The target is the ribosomal protein S18 acetylase RimI-like enzyme from Deinococcus.

Target sequence: MLSIDQVSTLQQRETVIDLFREFLIWNKDELLRNYGIEWDYQETLEHDRATLDQFMPPSGRLLLATVDGVPVGTLSMRVHTDGAAELKRMYVRPSQRNAGIGVALVTRIIEEARHNGHRLLRLDSAGYMPAAHRLYRRLGFQDTEPYPESEIAEEEELLKYWVFMALPLD

Starting minibinder sequence: VKNLERRLRKVPRYGSFDKFLEALEAYNLETSPPEEAAKIVAGVAELREIVARYGPALTEEDFKREVRRVL

Here is the predicted structure of the unmutated complex.
Amino acid sequence: MLSIDQVSTLQQRETVIDLFREFLIWNKDELLRNYGIEWDYQETLEHDRATLDQFMPPSGRLLLATVDGVPVGTLSMRVHTDGAAELKRMYVRPSQRNAGIGVALVTRIIEEARHNGHRLLRLDSAGYMPAAHRLYRRLGFQDTEPYPESEIAEEEELLKYWVFMALPLD
Amino acid sequence: VKNLERRLRKVPRYGSFDKFLEALEAYNLETSPPEEAAKIVAGVAELREIVARYGPALTEEDFKREVRRVL
């Protein structure tokens, strides 16, 4: 049985950090493979660990997906000072892909963003993530220009390989 | 500390000096040889004392200056 829950316990936090690690290591390998870029994933992981509170209620979300109690994926939301929401760290473990977990996670974040009254939900996504791009477009996200609040906006080497999208929530 | 100036540019992204120091310490414990990690741990401890002593009076510029001095 699929369950999607807001992280609230120390055990759940460590579980999500393990999923973040898997995601970031995969990104390190893909950046090297696709673009020849050596990227220090550990710096980003420790930043994420130290700043997990940006993904906590009331404004943020840090979702954990489990199947029969086994962790299978995560998706986070944070809010920028202009009031727009941003989804981040979308990851589903390989063994569970094509089971609708990604759609369920993104759909839940859209619902949470609307409930909180946000008018816009943004994302950035690497060029090597075409399945994720198709999922976002199916859910109504549209391509946009880079936004300054993106983690990638100041990374000029990465910027040219990135896709930026947004979903109006009005 | 490799790429210290690049890391210092990111200090605002942590939301507090203590969170920056926490991340820097954890990073070096995971990635640096034991002797280098020990020096960082000691330096972070000194920086935590400075942050505690000055509290809100410690500006970002002052904090970065202390990091450069200690590390």
């Amino acid at each position: 049985m699929l369950s999607i829950d807001q992280v609230s316990t120390l055990q759940q936090r460590e579980t999500v950090i393990d999923l973040f690690r898997e995601f970031l290591i995969w990104n390190k390998d893909e950046l090297l493979r696709n673009y020849g870029i050596e990227w220090d994933y550990q710096e980003t992981l420790e930043h994420d660990r130290a700043t997990l509170d940006q993904f906590m209620p009331p404004s943020g979300r840090l979702l954990l997906a489990t199947v029969d109690g086994v962790p299978v994926g995560t998706l986070s939301m944070r809010v920028h000072t202009d009031g727009a929401a941003e989804l981040k760290r979308m990851y589903v473990r390989p063994s569970q892909r094509n089971a609708g977990i990604g759609v369920a996670l993104v759909t839940r974040i859209i619902e949470e963003a609307r409930h909180n009254g946000h008018r816009l939900l943004r994302l950035d996504s690497a060029g090597y993530m075409p399945a994720a791009h198709r999922l976002y477009r199916r859910l109504g996200f549209q391509d946009t220009e880079p936004y300054p609040e993106s983690e990638i906006a100041e990374e000029e080497e990465l910027l040219k390989y990135w896709v930026f999208m947004a979903l109006p929530l009005d | 500390v490799k790429n210290l100036e690049r890391r210092l540019r990111k200090v605002p992204r942590y939301g507090s000096f203590d969170k920056f120091l926490e991340a820097l310490e954890a990073y070096n414990l995971e990635t640096s040889p034991p002797e280098e990690a020990a020096k960082i741990v000691a330096g972070v401890a000194e920086l935590r004392e400075i942050v505690a002593r000055y509290g809100p009076a410690l500006t970002e510029e002052d904090f970065k200056r202390e990091v450069r001095r200690v590390l």

Every structure and binding outcome here came from computation, and none was measured in an experiment.

## Candidate 1: E46R

The binder's E46, in helix 3, had no stable contact with the target. E46R was expected to strengthen the complex, and this candidate became the parent sequence. The arginine made no lasting contact either, so the interface did not explain the gain. One possibility is that swapping a negative charge for a positive one suited the target's acidic binding site from a distance.

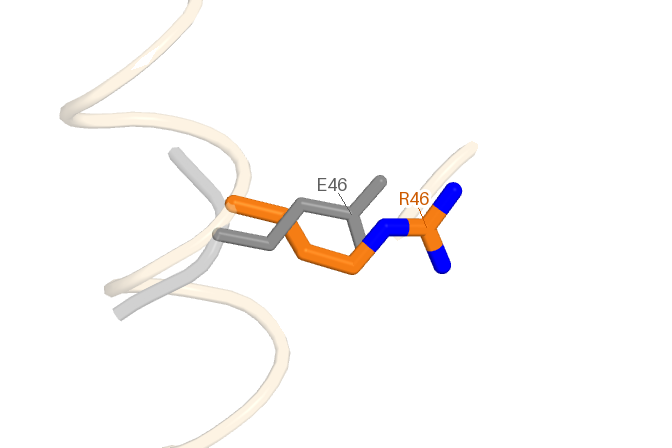
E46R on the binder, with no target residue near enough to draw; close-ups show old side chains in gray, new ones in orange and target residues in blue. These views use one predicted model apiece and draw its polar contacts as dashes; the discussion ignores those that don't recur across predictions.

## Candidate 2: R6N/Y14H

Both changes were in binder helix 1, where R6 formed a salt bridge with target E43 and Y14 packed against target H47. Computationally, R6N/Y14H bound far less favorably than the parent sequence. No reliable binding arrangement emerged, so there were no new contacts to interpret. Asparagine lacks arginine's charge and reach, and histidine is smaller than tyrosine, so either change could have been responsible.

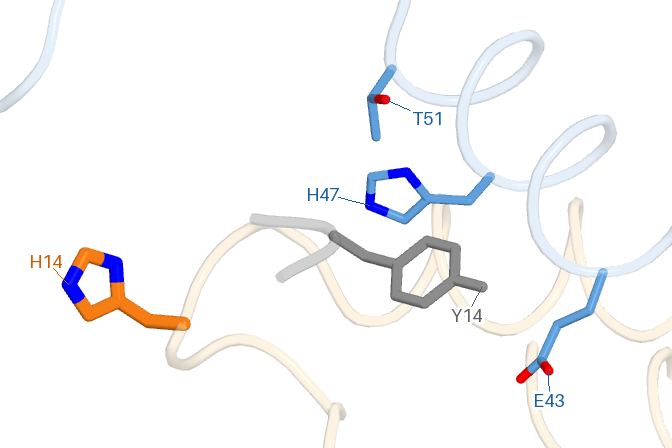
Y14H, overlaid on the parent's pose, with target E43, H47 and T51.

## Candidate 3: Y14F

This change removed only the hydroxyl from the binder tyrosine that lay against target H47. The predicted outcome for engagement of the target was a large loss, and the binder could not be placed with confidence. An aromatic ring alone was apparently not enough here. The hydroxyl may have mattered to the interface or to the binder's own shape, although the parent sequence showed no hydrogen bond from it to the target.

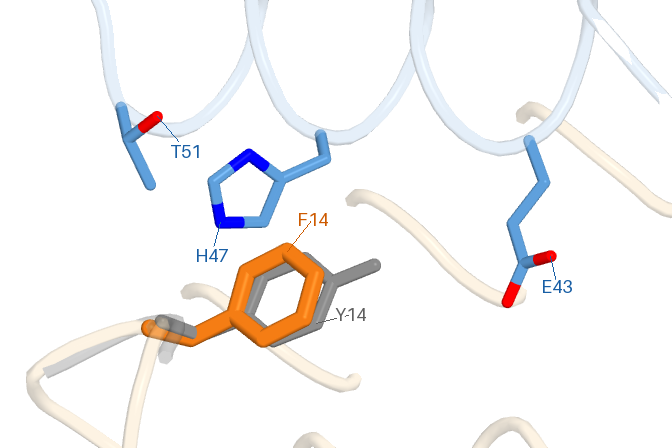
Y14F, superimposed on the parent's pose, beside target E43, H47 and T51.

## Candidate 4: K10I/E30K

Binder K10 formed salt bridges with target E43 and E155, while E30, in helix 2, rested against target Q42. What K10I/E30K produced in the model was much weaker binding, with no trustworthy pose. Isoleucine cannot pair with a carboxylate, so losing the lysine was a plausible cause, though E30K might have contributed. The pair made the binder more positive overall, which suggested that net charge could not substitute for well-placed side chains.

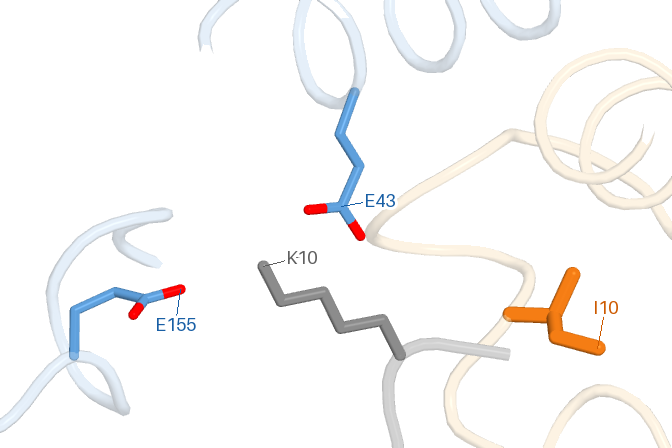
K10I, laid over the parent's pose, with target E43 and E155.

## Candidate 5: L29K/Y54R

Neither L29 in binder helix 2 nor Y54 in helix 3 touched the target consistently. With L29K/Y54R, the predictions indicated that the binder might well bind more avidly, and both changes joined E46R in the parent sequence.

The new side chains also stayed clear of the target, leaving the gain unexplained by contacts. As with E46R, positive charge had been added away from the interface, so long-range attraction was possible, as was an effect on the binder's fold. Neither change could be credited individually.

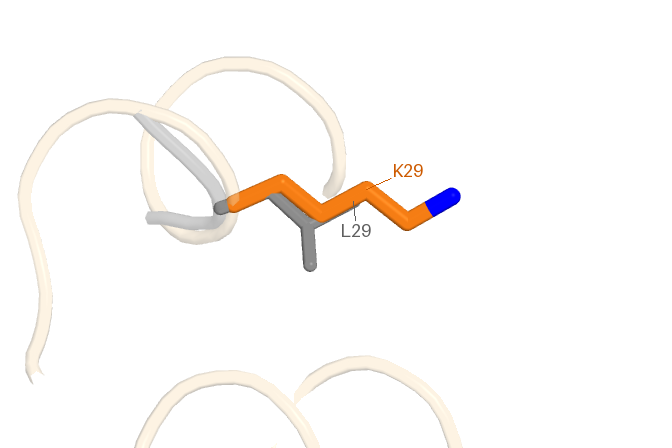
L29K on the binder, with no target residue close enough to be shown.

## Candidate 6: E22K

In the current parent sequence, E22 of binder helix 2 packed against target A50. Carrying E22K, the binder formed a predicted interaction weaker than the parent's, and the change was dropped. The lysine had no steady contact with the target. That small loss did not establish a cause, and a lysine here might also have repelled the binder's own K19, one helical turn away. Extra positive charge evidently did not help everywhere.

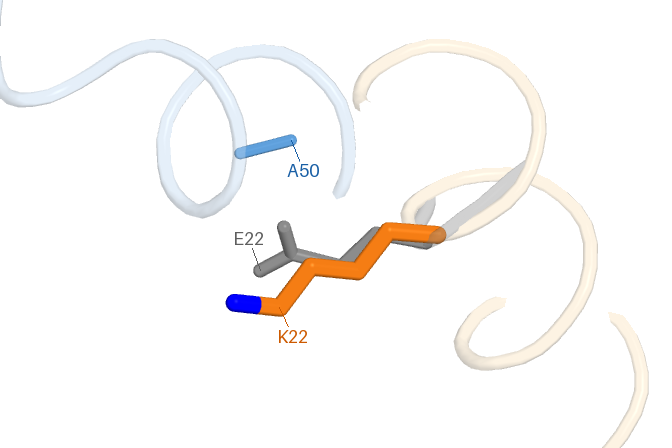
E22K on the binder, shown with target A50.

## Candidate 7: R9H/E22A

R9 in binder helix 1 had no regular partner on the target, and E22 lay against target A50. R9H/E22A was expected to leave the complex about as strong as before, and the parent sequence was kept.

H9 grazed target E154, while A22 lost the contact with A50. Unless the changes offset each other, that contact was dispensable. The setback with E22K therefore more likely came from introducing lysine than from removing glutamate.

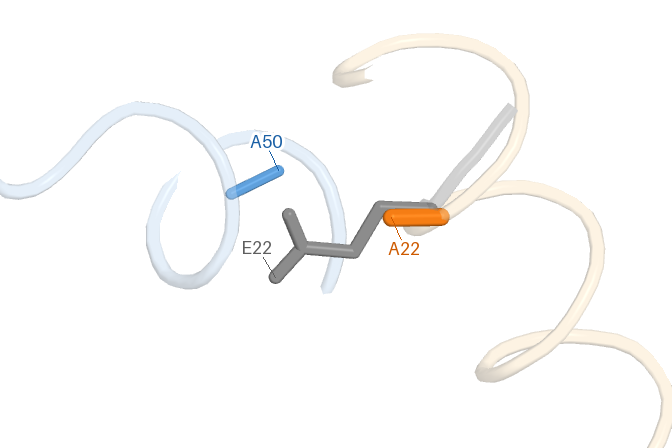
E22A on the binder, shown with target A50.

## Candidate 8: T31I

Binder T31, toward the end of helix 2, packed against target Q42. Computationally, the T31I binder bound comparably to the parent sequence, so the change was not adopted. Isoleucine sat against Q42 as threonine had. Both are beta-branched, which suggested that simple packing sufficed here, with little to gain from either a hydroxyl or more hydrophobic bulk.

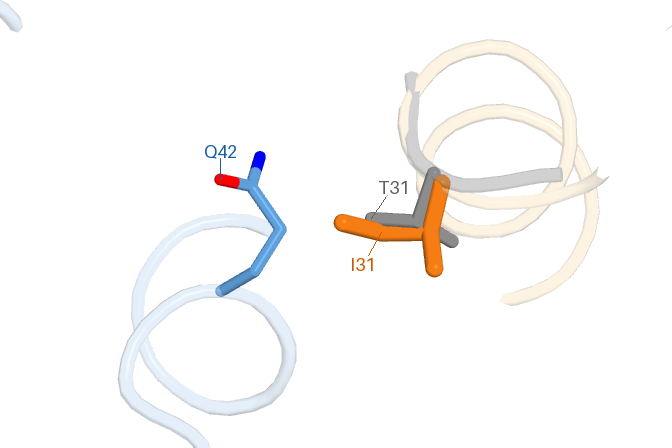
T31I on the binder, next to target Q42.

## Candidate 9: K19H/E30S

K19, in binder helix 2, packed against target A50 and formed a salt bridge with target D53, while E30 leaned on target Q42. The modelled outcome of K19H/E30S was a loss in binding.

H19 only brushed target A50 and T51, and the bridge to D53 was gone. S30 made just slight contact with Q42. Histidine is shorter than lysine and mostly uncharged at neutral pH, so the missing ion pair was a likely cause, although reduced packing at position 30 could have added to it.

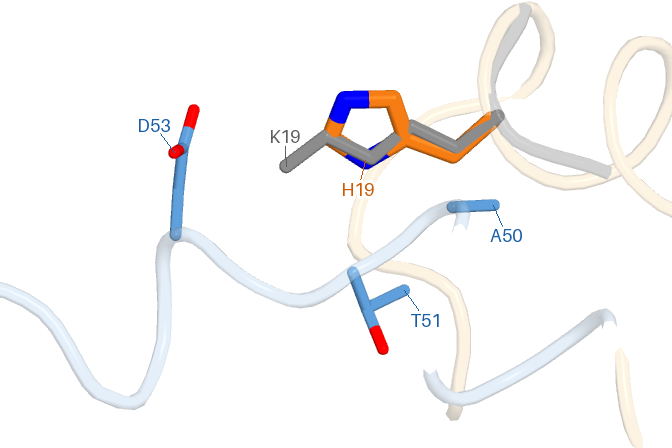
K19H on the binder, with target A50, T51 and D53.

## Candidate 10: Y27N/E30Q

Y27, in binder helix 2, hydrogen-bonded to target D40 and packed against target D40, Q42 and E43. E30 also lay against Q42. What Y27N/E30Q produced was far weaker predicted binding.

N27 lost D40 and only skimmed target Q42, E43 and E46, while Q30 hardly met Q42. Elsewhere, binder R7 lost the salt bridge it made with target E43 in the parent sequence, and binder K19 and E22 no longer packed on target A50. This spread suggested that the large tyrosine helped seat the whole binder, though its change was not tested apart from E30Q.

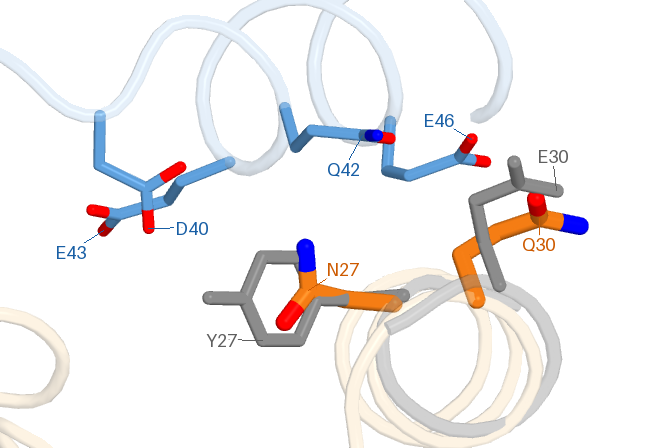
Y27N/E30Q on the binder, with target D40, Q42, E43 and E46.

## Candidate 11: R7V/K19S

Binder R7 both packed and paired with target E43, and K19 rested on target A50 while pairing with target D53. With R7V/K19S, the binder was predicted to bind less avidly.

V7 made no sustained contact. S19 hydrogen-bonded to the backbone of A50 but no longer reached D53. The new bond apparently did not make up for removing long, positively charged side chains from acidic partners, though the cost could not be divided between the changes.

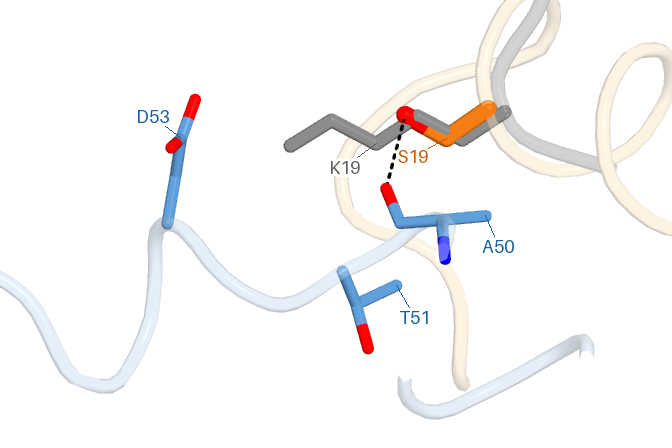
K19S on the binder, with target A50, T51 and D53.

## Candidate 12: R7H/R13Y

In helix 1, binder R7 had its salt bridge and packing with target E43. R13 made a backbone hydrogen bond to target H47 and a salt bridge with target E154. Carrying R7H/R13Y, the binder formed a computed interaction much weaker than that of the parent sequence.

The partners stayed the same. H7 packed against E43 and hydrogen-bonded to it, while Y13 kept the backbone bond to H47 and both packed against and hydrogen-bonded to E154. The salt bridges were gone, however, suggesting that neutral hydrogen bonds were poor substitutes for charge at one or both positions.

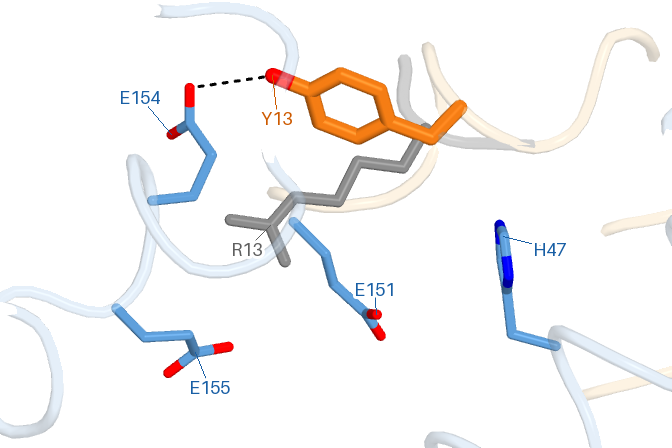
R13Y on the binder, with target H47, E151, E154 and E155.

## Candidate 13: Y14N

This change put a small polar amide in place of the binder ring that packed against target H47. Y14N was expected to weaken the complex greatly, and no dependable pose was found. Asparagine can hydrogen-bond but offers little packing surface. Together with Y14F, this suggested that neither polarity nor a ring was sufficient alone.

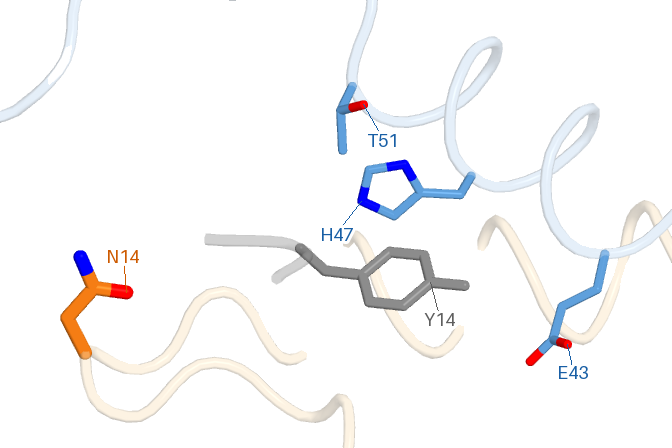
Y14N, overlaid on the parent's pose, with target E43, H47 and T51.

## Candidate 14: R6F/K10H

Binder R6 and K10, a helical turn apart, both formed salt bridges with target E43 in the current parent sequence. Computationally, R6F/K10H bound far less favorably, and its position on the target was uncertain. Neither replacement offers a dependable positive charge, so E43 probably lost much of its support. Every candidate altering R6 or K10 fared very poorly, although each carried a second change.

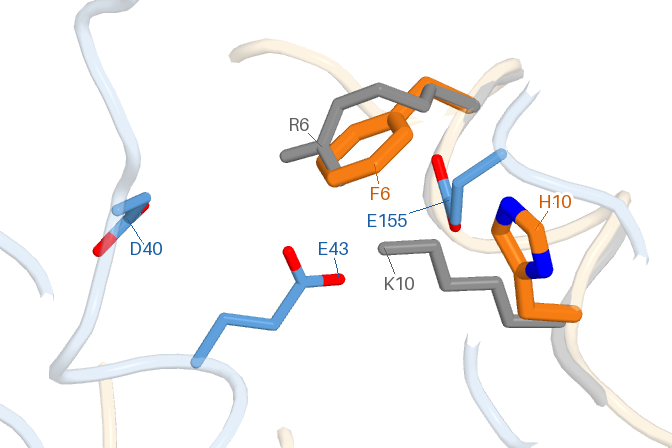
R6F/K10H, superimposed on the parent's pose, with target D40, E43 and E155.

## Candidate 15: E30A

This change trimmed the binder glutamate lying against target Q42 to a methyl group. The predicted outcome was essentially no change in engagement, and the parent sequence stayed as it was.

Alanine still packed against Q42, so the carboxylate seemed unnecessary. This made K10I, K19H and Y27N the likelier culprits in the earlier pairs, though lysine, serine or glutamine at position 30 could have had costs that alanine did not.

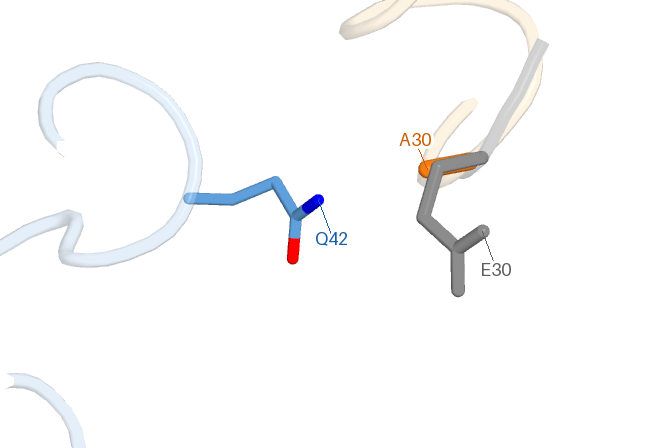
E30A on the binder, next to target Q42.

## Candidate 16: Y14Q

Here glutamine, which is longer than asparagine, replaced the binder tyrosine against target H47. What Y14Q produced was much weaker modelled binding, without a credible placement on the target. Extra reach did not rescue an amide. With phenylalanine and asparagine also faring badly as single changes, the position appeared to need tyrosine's ring and hydroxyl together, for reasons the contacts did not fully reveal.

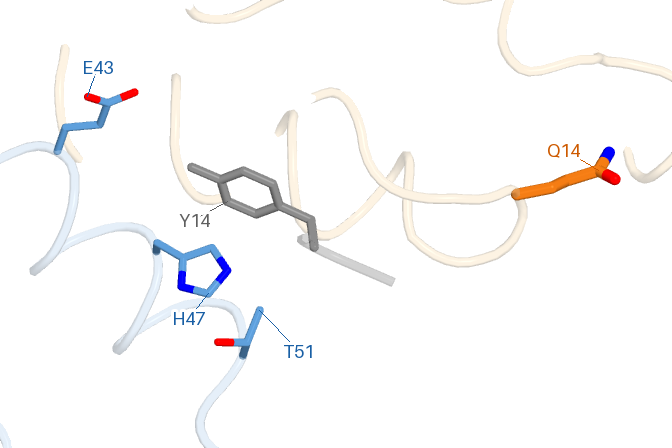
Y14Q, laid over the parent's pose, with target E43, H47 and T51.

## The best design and what the target favors

The best design was candidate 5, carrying L29K/E46R/Y54R. It was predicted to bind far better than the starting minibinder, with a confidently modelled interface.

Final sequence: VKNLERRLRKVPRYGSFDKFLEALEAYNKETSPPEEAAKIVAGVARLREIVARRGPALTEEDFKREVRRVL

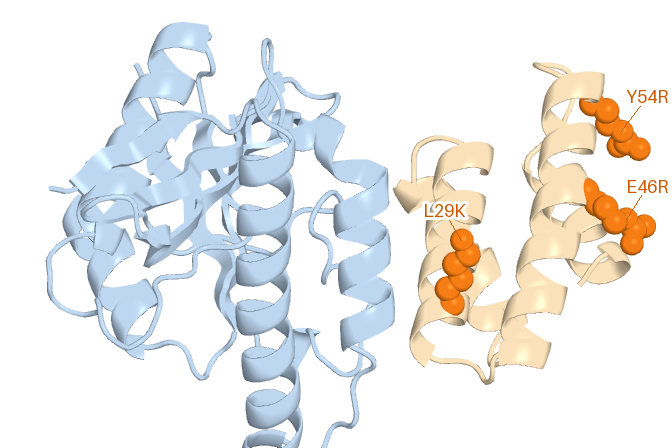
The whole final complex, with the target in pale blue, the binder in pale orange and side chains that differ from the start as orange spheres.

The predictions favored long, positively charged binder side chains facing the target's acidic residues: R6, R7 and K10 at E43, R13 at E154, and K19 at D53. That evidence came from paired changes, so their individual importance remained uncertain. The clearest single requirement was tyrosine at binder position 14, against target H47. Y27 also appeared important, combining broad packing with a hydrogen bond to target D40.

The remaining contacts were simple packing. Binder A23 and A26 lay against target E46 and were never varied. Facing target Q42, position 30 accepted alanine and position 31 accepted isoleucine, without predicted gain.

The improvements all came from placing basic residues outside the contact surface, at binder positions 29, 46 and 54. The predictions favored keeping those, and avoiding lysine at position 22, replacements for Y14 or Y27, and neutral substitutes for the salt-bridging residues, even ones that can hydrogen-bond to the same partners.